Researcher: The target is the HTH-type transcriptional repressor of iron proteins A, from Pseudomonadota: MENLHLPVSQDARIRQLMEQMLAEPANKRTQAQWAQHIGMSTRSLSRTLQQQLGMSFGHWRRQLHVMLALQRLTQGVSVQSVALDLGYESASGFVTMFRKAVGKPPARYLAEKAAGGPLPSAPIAM

The starting design is a 66-residue minibinder: PKLSFQDISKEAFDVIFNDPKPESAKEMYRALQKFVKEHDPEDFSEAEKKMIKVFFTVLQFFIRNQ

Predicted complex (target, then binder):
Amino acid sequence: MENLHLPVSQDARIRQLMEQMLAEPANKRTQAQWAQHIGMSTRSLSRTLQQQLGMSFGHWRRQLHVMLALQRLTQGVSVQSVALDLGYESASGFVTMFRKAVGKPPARYLAEKAAGGPLPSAPIAM
Amino acid sequence: PKLSFQDISKEAFDVIFNDPKPESAKEMYRALQKFVKEHDPEDFSEAEKKMIKVFFTVLQFFIRNQ
């Protein structure tokens, strides 16, 4: 399971990037296209993200998407609607991303974490 | 010195994803309320304001024991 967090930066260009990605969560710009959009080389963007946030662009975007997904899922929005809002072509693509980032599918995560207790009972111990 | 936004957001994410029990979520919710009260709202960027709203929404879900 990844150490999930979404750090923020004092760098004005990274702040601008985060704000624009939050405003356009379905935007499919690549890292190179985002770097160009904010006036940075791709290498400079990667270095700045690693130095200031401790993660790659792709990891950072996944954390941003997970945060937005959790907000909507906990408000009762369907997985299909959330996937579309975040720019995924299908619910399965979104579920795959969520599982990789969180370690389990959205429905299971919400059910297990909302139970508020220890880990679920062991699988059939036979 | 005051907790930074990065410090409180790291704590909130940790509770949400690793230990979202109602008791832990309630503690985190109150810590976040205190953090917001200790800061001028104009000190937050739009991204930070959005993250704070997300934290409250998700923590409230776990407090309600759904």

Where do they meet?

Modeller: Every structure and outcome here is predicted, and none rests on measurement. Binder helix 1 lies against the target's N-terminal loop, around L4 to V8, and extends F17 toward target V66, L70, V102 and Y109. Binder helix 3 runs from target M18 and E19, across M67, L70, Q71 and T74, to L110 and A114.

Researcher: What does F to L at position 13 do?

Modeller: The candidate is predicted to bind worse. In helix 1, binder F13 touches target L4, H5, L6 and M67, whereas leucine reaches only L6 and M67. The broad ring probably covers this loop better, and new contacts from binder F5 and S9 to target L6 do not compensate. The starting design remains the parent sequence.

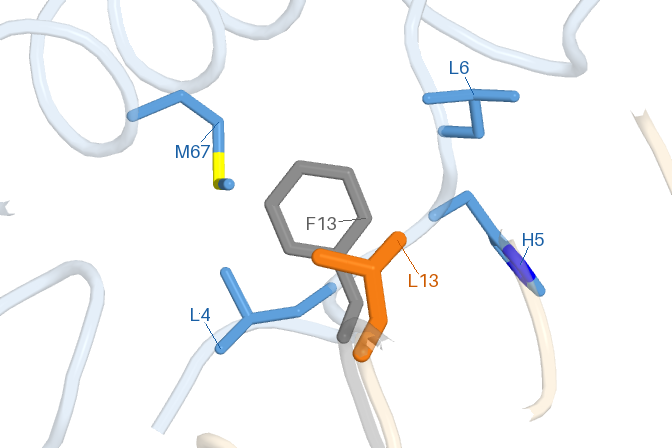
F to L at binder position 13, with the old side chain gray, the new one orange, and target L4, H5, L6 and M67 blue. The close-ups each come from a single predicted structure, whose polar contacts are dashed; the discussion ignores those that don't recur across predictions.

Researcher: And A to S at position 47 with M to L at position 51?

Modeller: This pair underperforms in silico and is dropped. In helix 3, serine keeps alanine's contact with target M18, but leucine loses methionine's reach to target V8 and M67. The hydrogen bond from binder K50 to target Q71 also goes. Either shorter reach or a hydroxyl on a nonpolar surface could be responsible.

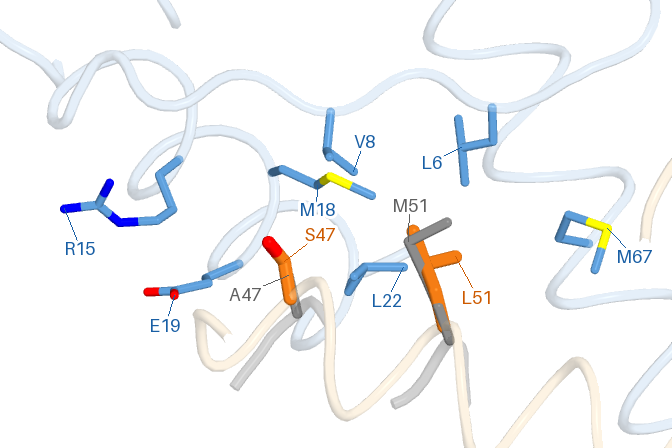
A to S at position 47 and M to L at position 51, near target L6, V8, M18 and M67.

Researcher: What about F to Y at both positions 5 and 13?

Modeller: It scores about level with the parent sequence, which stays. Both helix 1 rings keep their contacts, and binder Y13 adds a hydrogen bond to the backbone of target L6, while binder K50 loses its bond to target Q71. Compared with leucine, this suggests that an aromatic ring is what matters at 13.

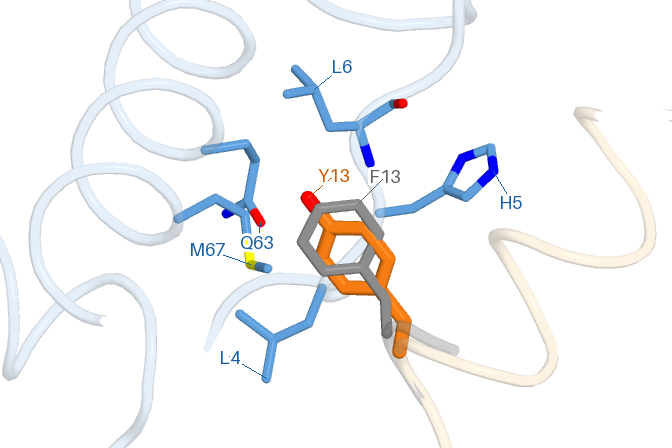
F to Y at position 13, beside target L4, H5, L6, Q63 and M67.

Researcher: How does V to M at position 58 fare?

Modeller: The modelled interaction gets much weaker, so valine stays. Binder V58, in helix 3, nestles against target L70 and T74. Methionine keeps only L70, and binder F17 loses target V102. A compact, branched side chain seems to fit here, while a longer one may disturb neighbouring packing.

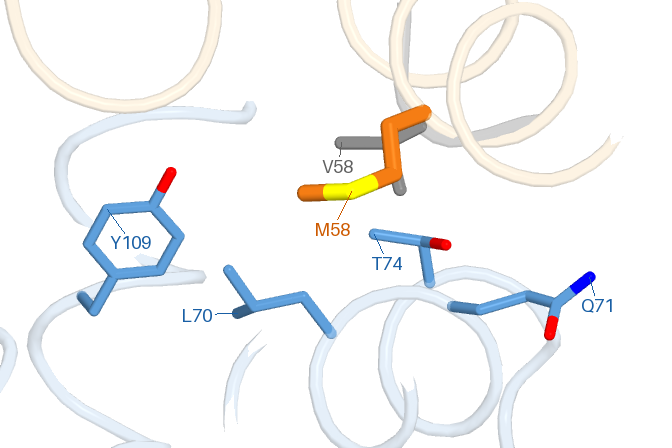
V to M at position 58, among target L70, Q71, T74 and Y109.

Researcher: Take F to L at position 5 with V to S at position 58.

Modeller: That is a far poorer predicted binder, and it is discarded. Originally binder F5 meets target V8, and binder V58 meets target L70 and T74. The candidate cannot be placed reliably, so its contacts are unknown. Small, polar serine may cover L70 poorly, but its effect cannot be separated from that of the other mutation.

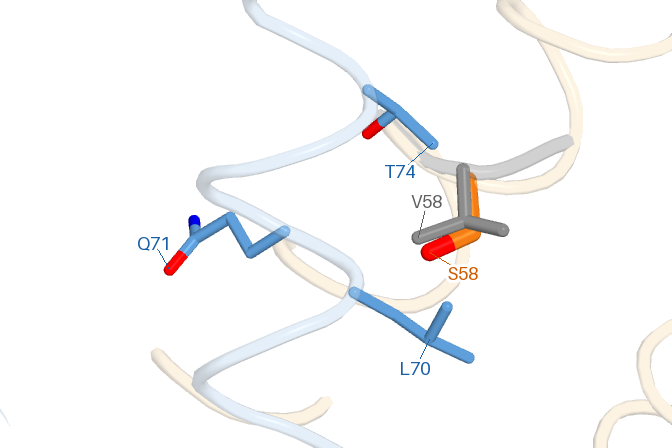
V to S at position 58, with the candidate overlaid on the earlier pose beside target L70, Q71 and T74.

Researcher: What happens with A to I at position 47?

Modeller: The candidate outperforms the parent sequence in silico. Near the start of helix 3, alanine touches only target M18, whereas isoleucine reaches target V8, L22 and W60. Filling this hydrophobic patch apparently outweighs losses elsewhere, including the hydrogen bond from binder Q6 to the backbone of target V8. This becomes the parent sequence.

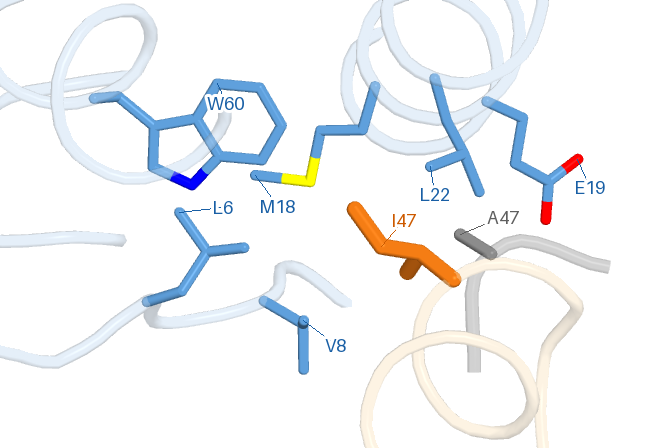
A to I at position 47, surrounded by target L6, V8, M18, E19, L22 and W60.

Researcher: And I to Y at position 16?

Modeller: It scores far below the new parent sequence, so isoleucine stays. This helix 1 residue hydrogen-bonds through its backbone to target Y109. With tyrosine, that bond persists and another forms to target K113. The contacts do not explain the drop.

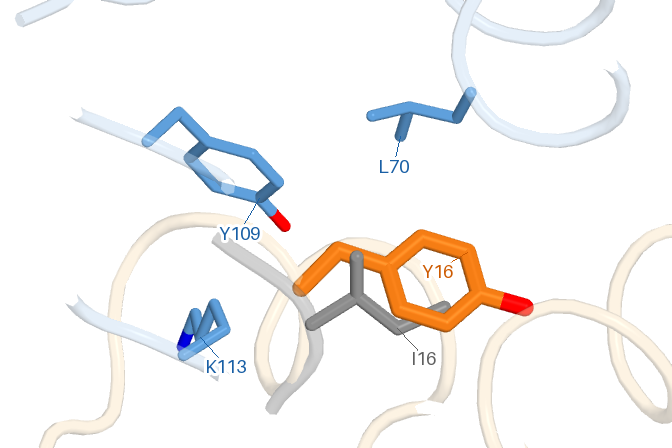
I to Y at position 16, near target L70, Y109 and K113.

Researcher: What does R to K at position 64 do?

Modeller: Predicted binding is essentially unchanged, and the mutation is not kept. Neither positively charged residue makes a lasting target contact from this end of helix 3, which fits the lack of effect.

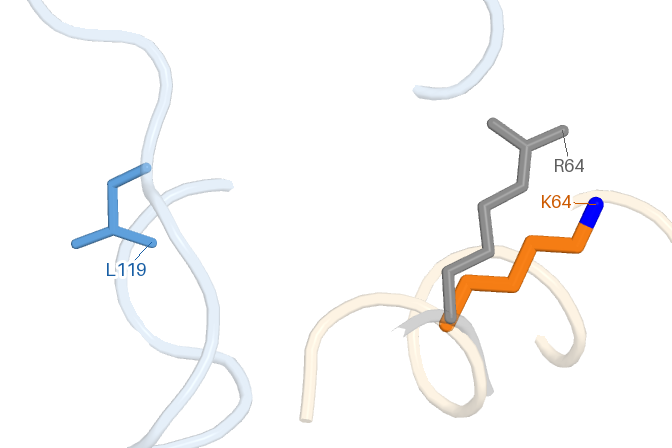
R to K at position 64, shown with target L119.

Researcher: How about K to H at position 50 with V to L at position 54?

Modeller: The modelled interaction gets weaker, and the parent sequence stands. In helix 3, histidine preserves lysine's contact with target L22 and hydrogen bond to Q71, and adds target L68. Leucine, like valine, sits against target M67 and Q71, but binder T57 loses touch with Q71. The bulkier pair may crowd that area, though neither mutation is isolated.

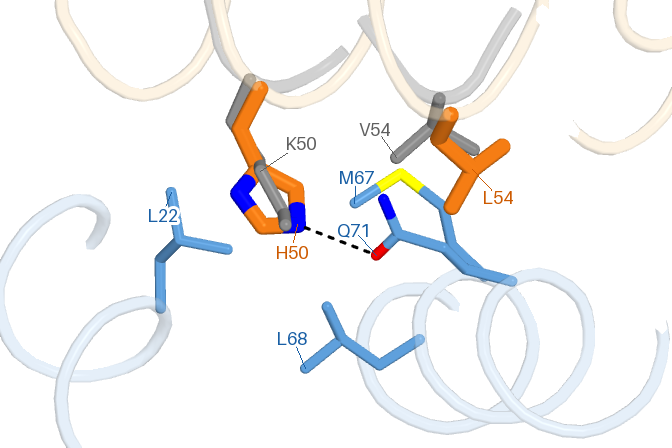
K to H at position 50 and V to L at position 54, facing target L22, M67, L68 and Q71.

Researcher: Consider S to E at position 45 with Q to L at position 66.

Modeller: This candidate is predicted to bind much worse and is set aside. Binder S45, in the loop before helix 3, grazes target R15 and E19, while the binder's terminal Q66 brushes target A115 and G116. Afterwards the binder sits differently, with glutamate making no stable contact and leucine against target T74. A hydrophobic tail might encourage that shift, but either mutation could contribute.

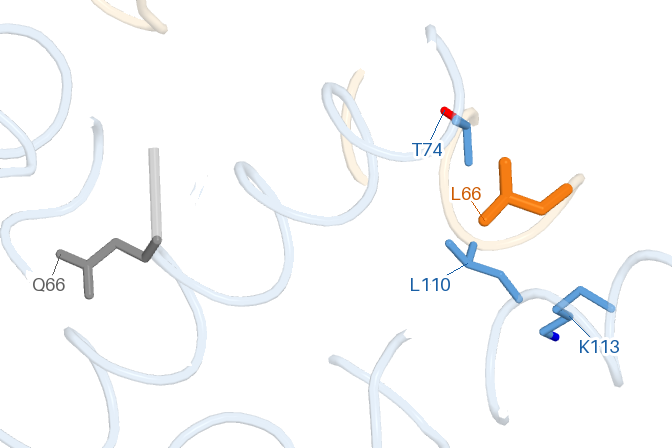
Q to L at position 66, with the old binder overlaid on the new pose near target T74, L110 and K113.

Researcher: What about F to L at position 13 with E to D at position 48?

Modeller: It underperforms badly in silico, so neither mutation is kept. Leucine touches target H5 and M67 but gives up the ring's contacts with L4 and L6. In helix 3, the shorter aspartate only skims target V8, where glutamate rests. Both plausibly loosen the hold on the target's N-terminal loop, consistent with leucine's earlier result at 13.

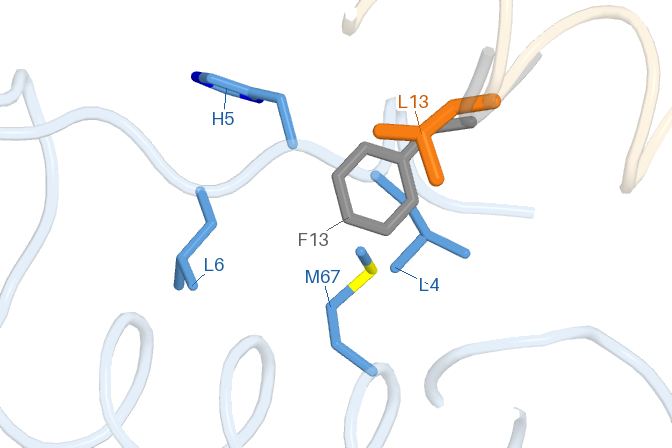
F to L at position 13, alongside target L4, H5, L6 and M67.

Researcher: And S to T at position 45 with E to Y at position 46?

Modeller: The candidate roughly ties with the parent sequence, which is retained. Threonine settles against target R15, which serine only grazes. Tyrosine keeps glutamate's contact with target E19 and adds L22. Extra contact at this edge brings no clear predicted benefit.

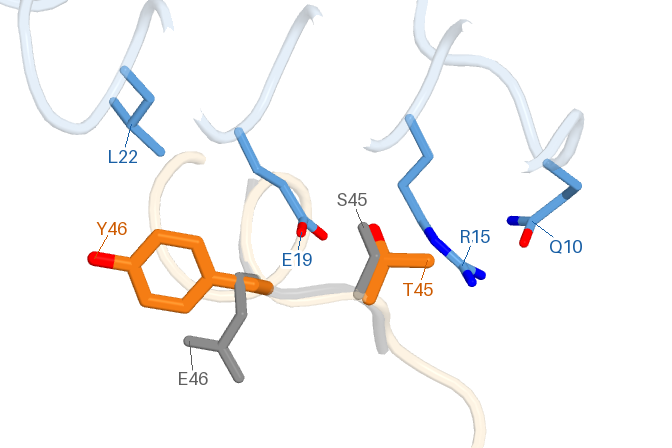
S to T at position 45 and E to Y at position 46, near target Q10, R15, E19 and L22.

Researcher: How does D to E at position 14 with I to S at position 16 fare?

Modeller: It is a poorer predicted binder and goes no further. In helix 1, binder D14 has no persistent target partner, and glutamate just brushes target N3. Serine keeps the backbone hydrogen bond to target Y109 and adds one to K113, as tyrosine does. These contacts leave the decline unexplained. Isoleucine may support the local structure, although serine's effect is not isolated.

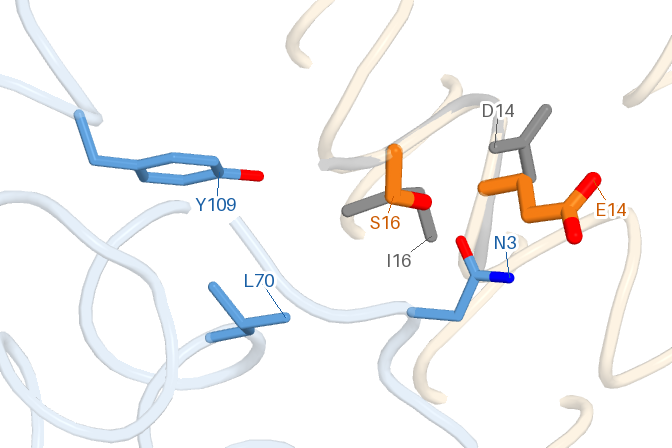
D to E at position 14 and I to S at position 16, with target N3, L70 and Y109.

Researcher: Take D to E at position 40 with Q to G at position 66.

Modeller: The modelled interaction hardly changes, and the parent sequence stays. Neither acidic residue at loop position 40 engages the target steadily. Glycine removes only glutamine's faint contact with target A115 and G116, so little seems to be at stake.

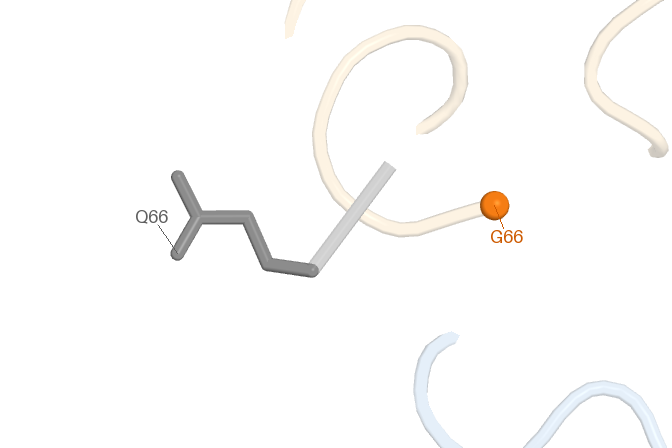
Q to G at position 66, with the old binder overlaid on the new pose and no target residue close enough to draw.

Researcher: What does Q to N at position 66 do?

Modeller: It scores about the same, so glutamine remains. Asparagine replaces the light touch on target A115 and G116 with a hydrogen bond to the G116 backbone. A bond between a chain end and a loop may be worth little, since both can be mobile and water competes for them.

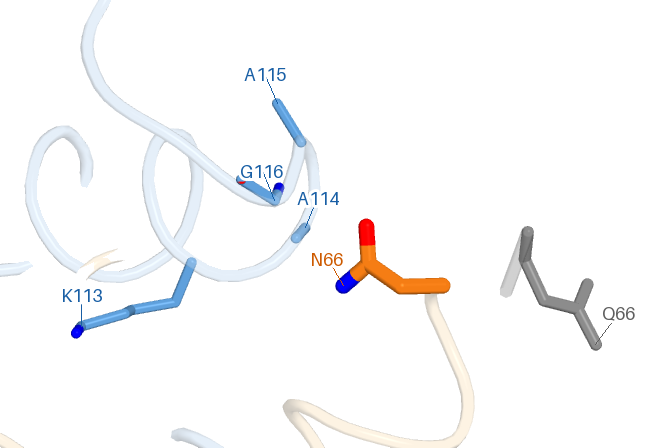
Q to N at position 66, with the old binder overlaid on the new pose beside target K113, A114, A115 and G116.

Researcher: And P to N at position 20 with I to L at position 47?

Modeller: This candidate is a better predicted binder and becomes the parent sequence. In the loop after helix 1, proline simply leans on target K113, whereas asparagine hydrogen-bonds to it and touches target G116 and G117. The backbones of binder I16 and D19 also gain bonds to K113. Leucine keeps isoleucine's contacts with target V8, L22 and W60 and adds M18. Polar pairing and fuller hydrophobic packing could both help, and neither mutation can take the credit alone.

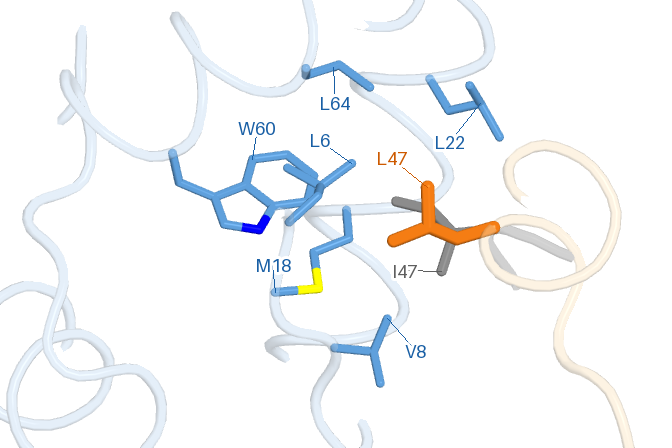
I to L at position 47, among target L6, V8, M18, L22, W60 and L64.

Researcher: Which design is best overall?

Modeller: That last candidate, which scores far above the start. Its net mutations are P to N at position 20 and A to L at position 47, and its interface is predicted with confidence.

Its sequence is: PKLSFQDISKEAFDVIFNDNKPESAKEMYRALQKFVKEHDPEDFSELEKKMIKVFFTVLQFFIRNQ

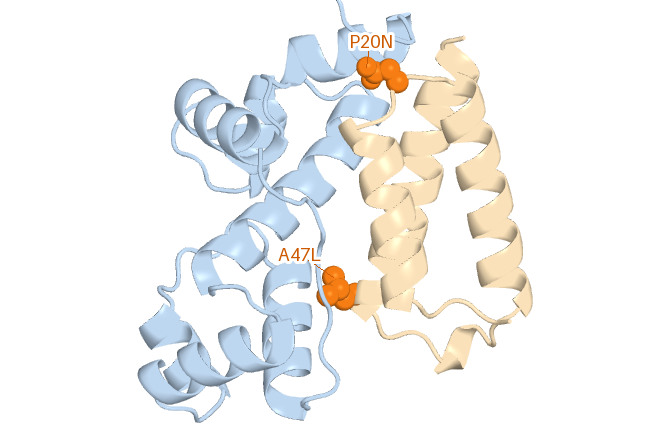
The whole final complex, with the target pale blue, the binder pale orange and the side chains that differ from the start as orange spheres.

Researcher: What does this target want from a binder?

Modeller: The predictions favor a large aliphatic side chain at binder position 47, filling the patch around target V8, L22 and W60. They favor an aromatic ring at 13 against the target's N-terminal loop, compact valine at 58 against target L70 and T74, and isoleucine at 16. Asparagine at 20, bonding to target K113, is favored in combination with leucine at 47. Binder F17, F61 and F62 also line the interface, though no candidate varies them.

The predictions argue against leucine at 13, methionine at 58 and tyrosine at 16. Paired mutations suggest, less firmly, keeping binder E48, K50, M51 and V54, and avoiding serine at 16 or 58 and glutamate at 45 together with leucine at 66. Added hydrogen bonds or edge contacts do not by themselves ensure stronger predicted binding, and the clearest gain comes from matching a hydrophobic side chain to the space available.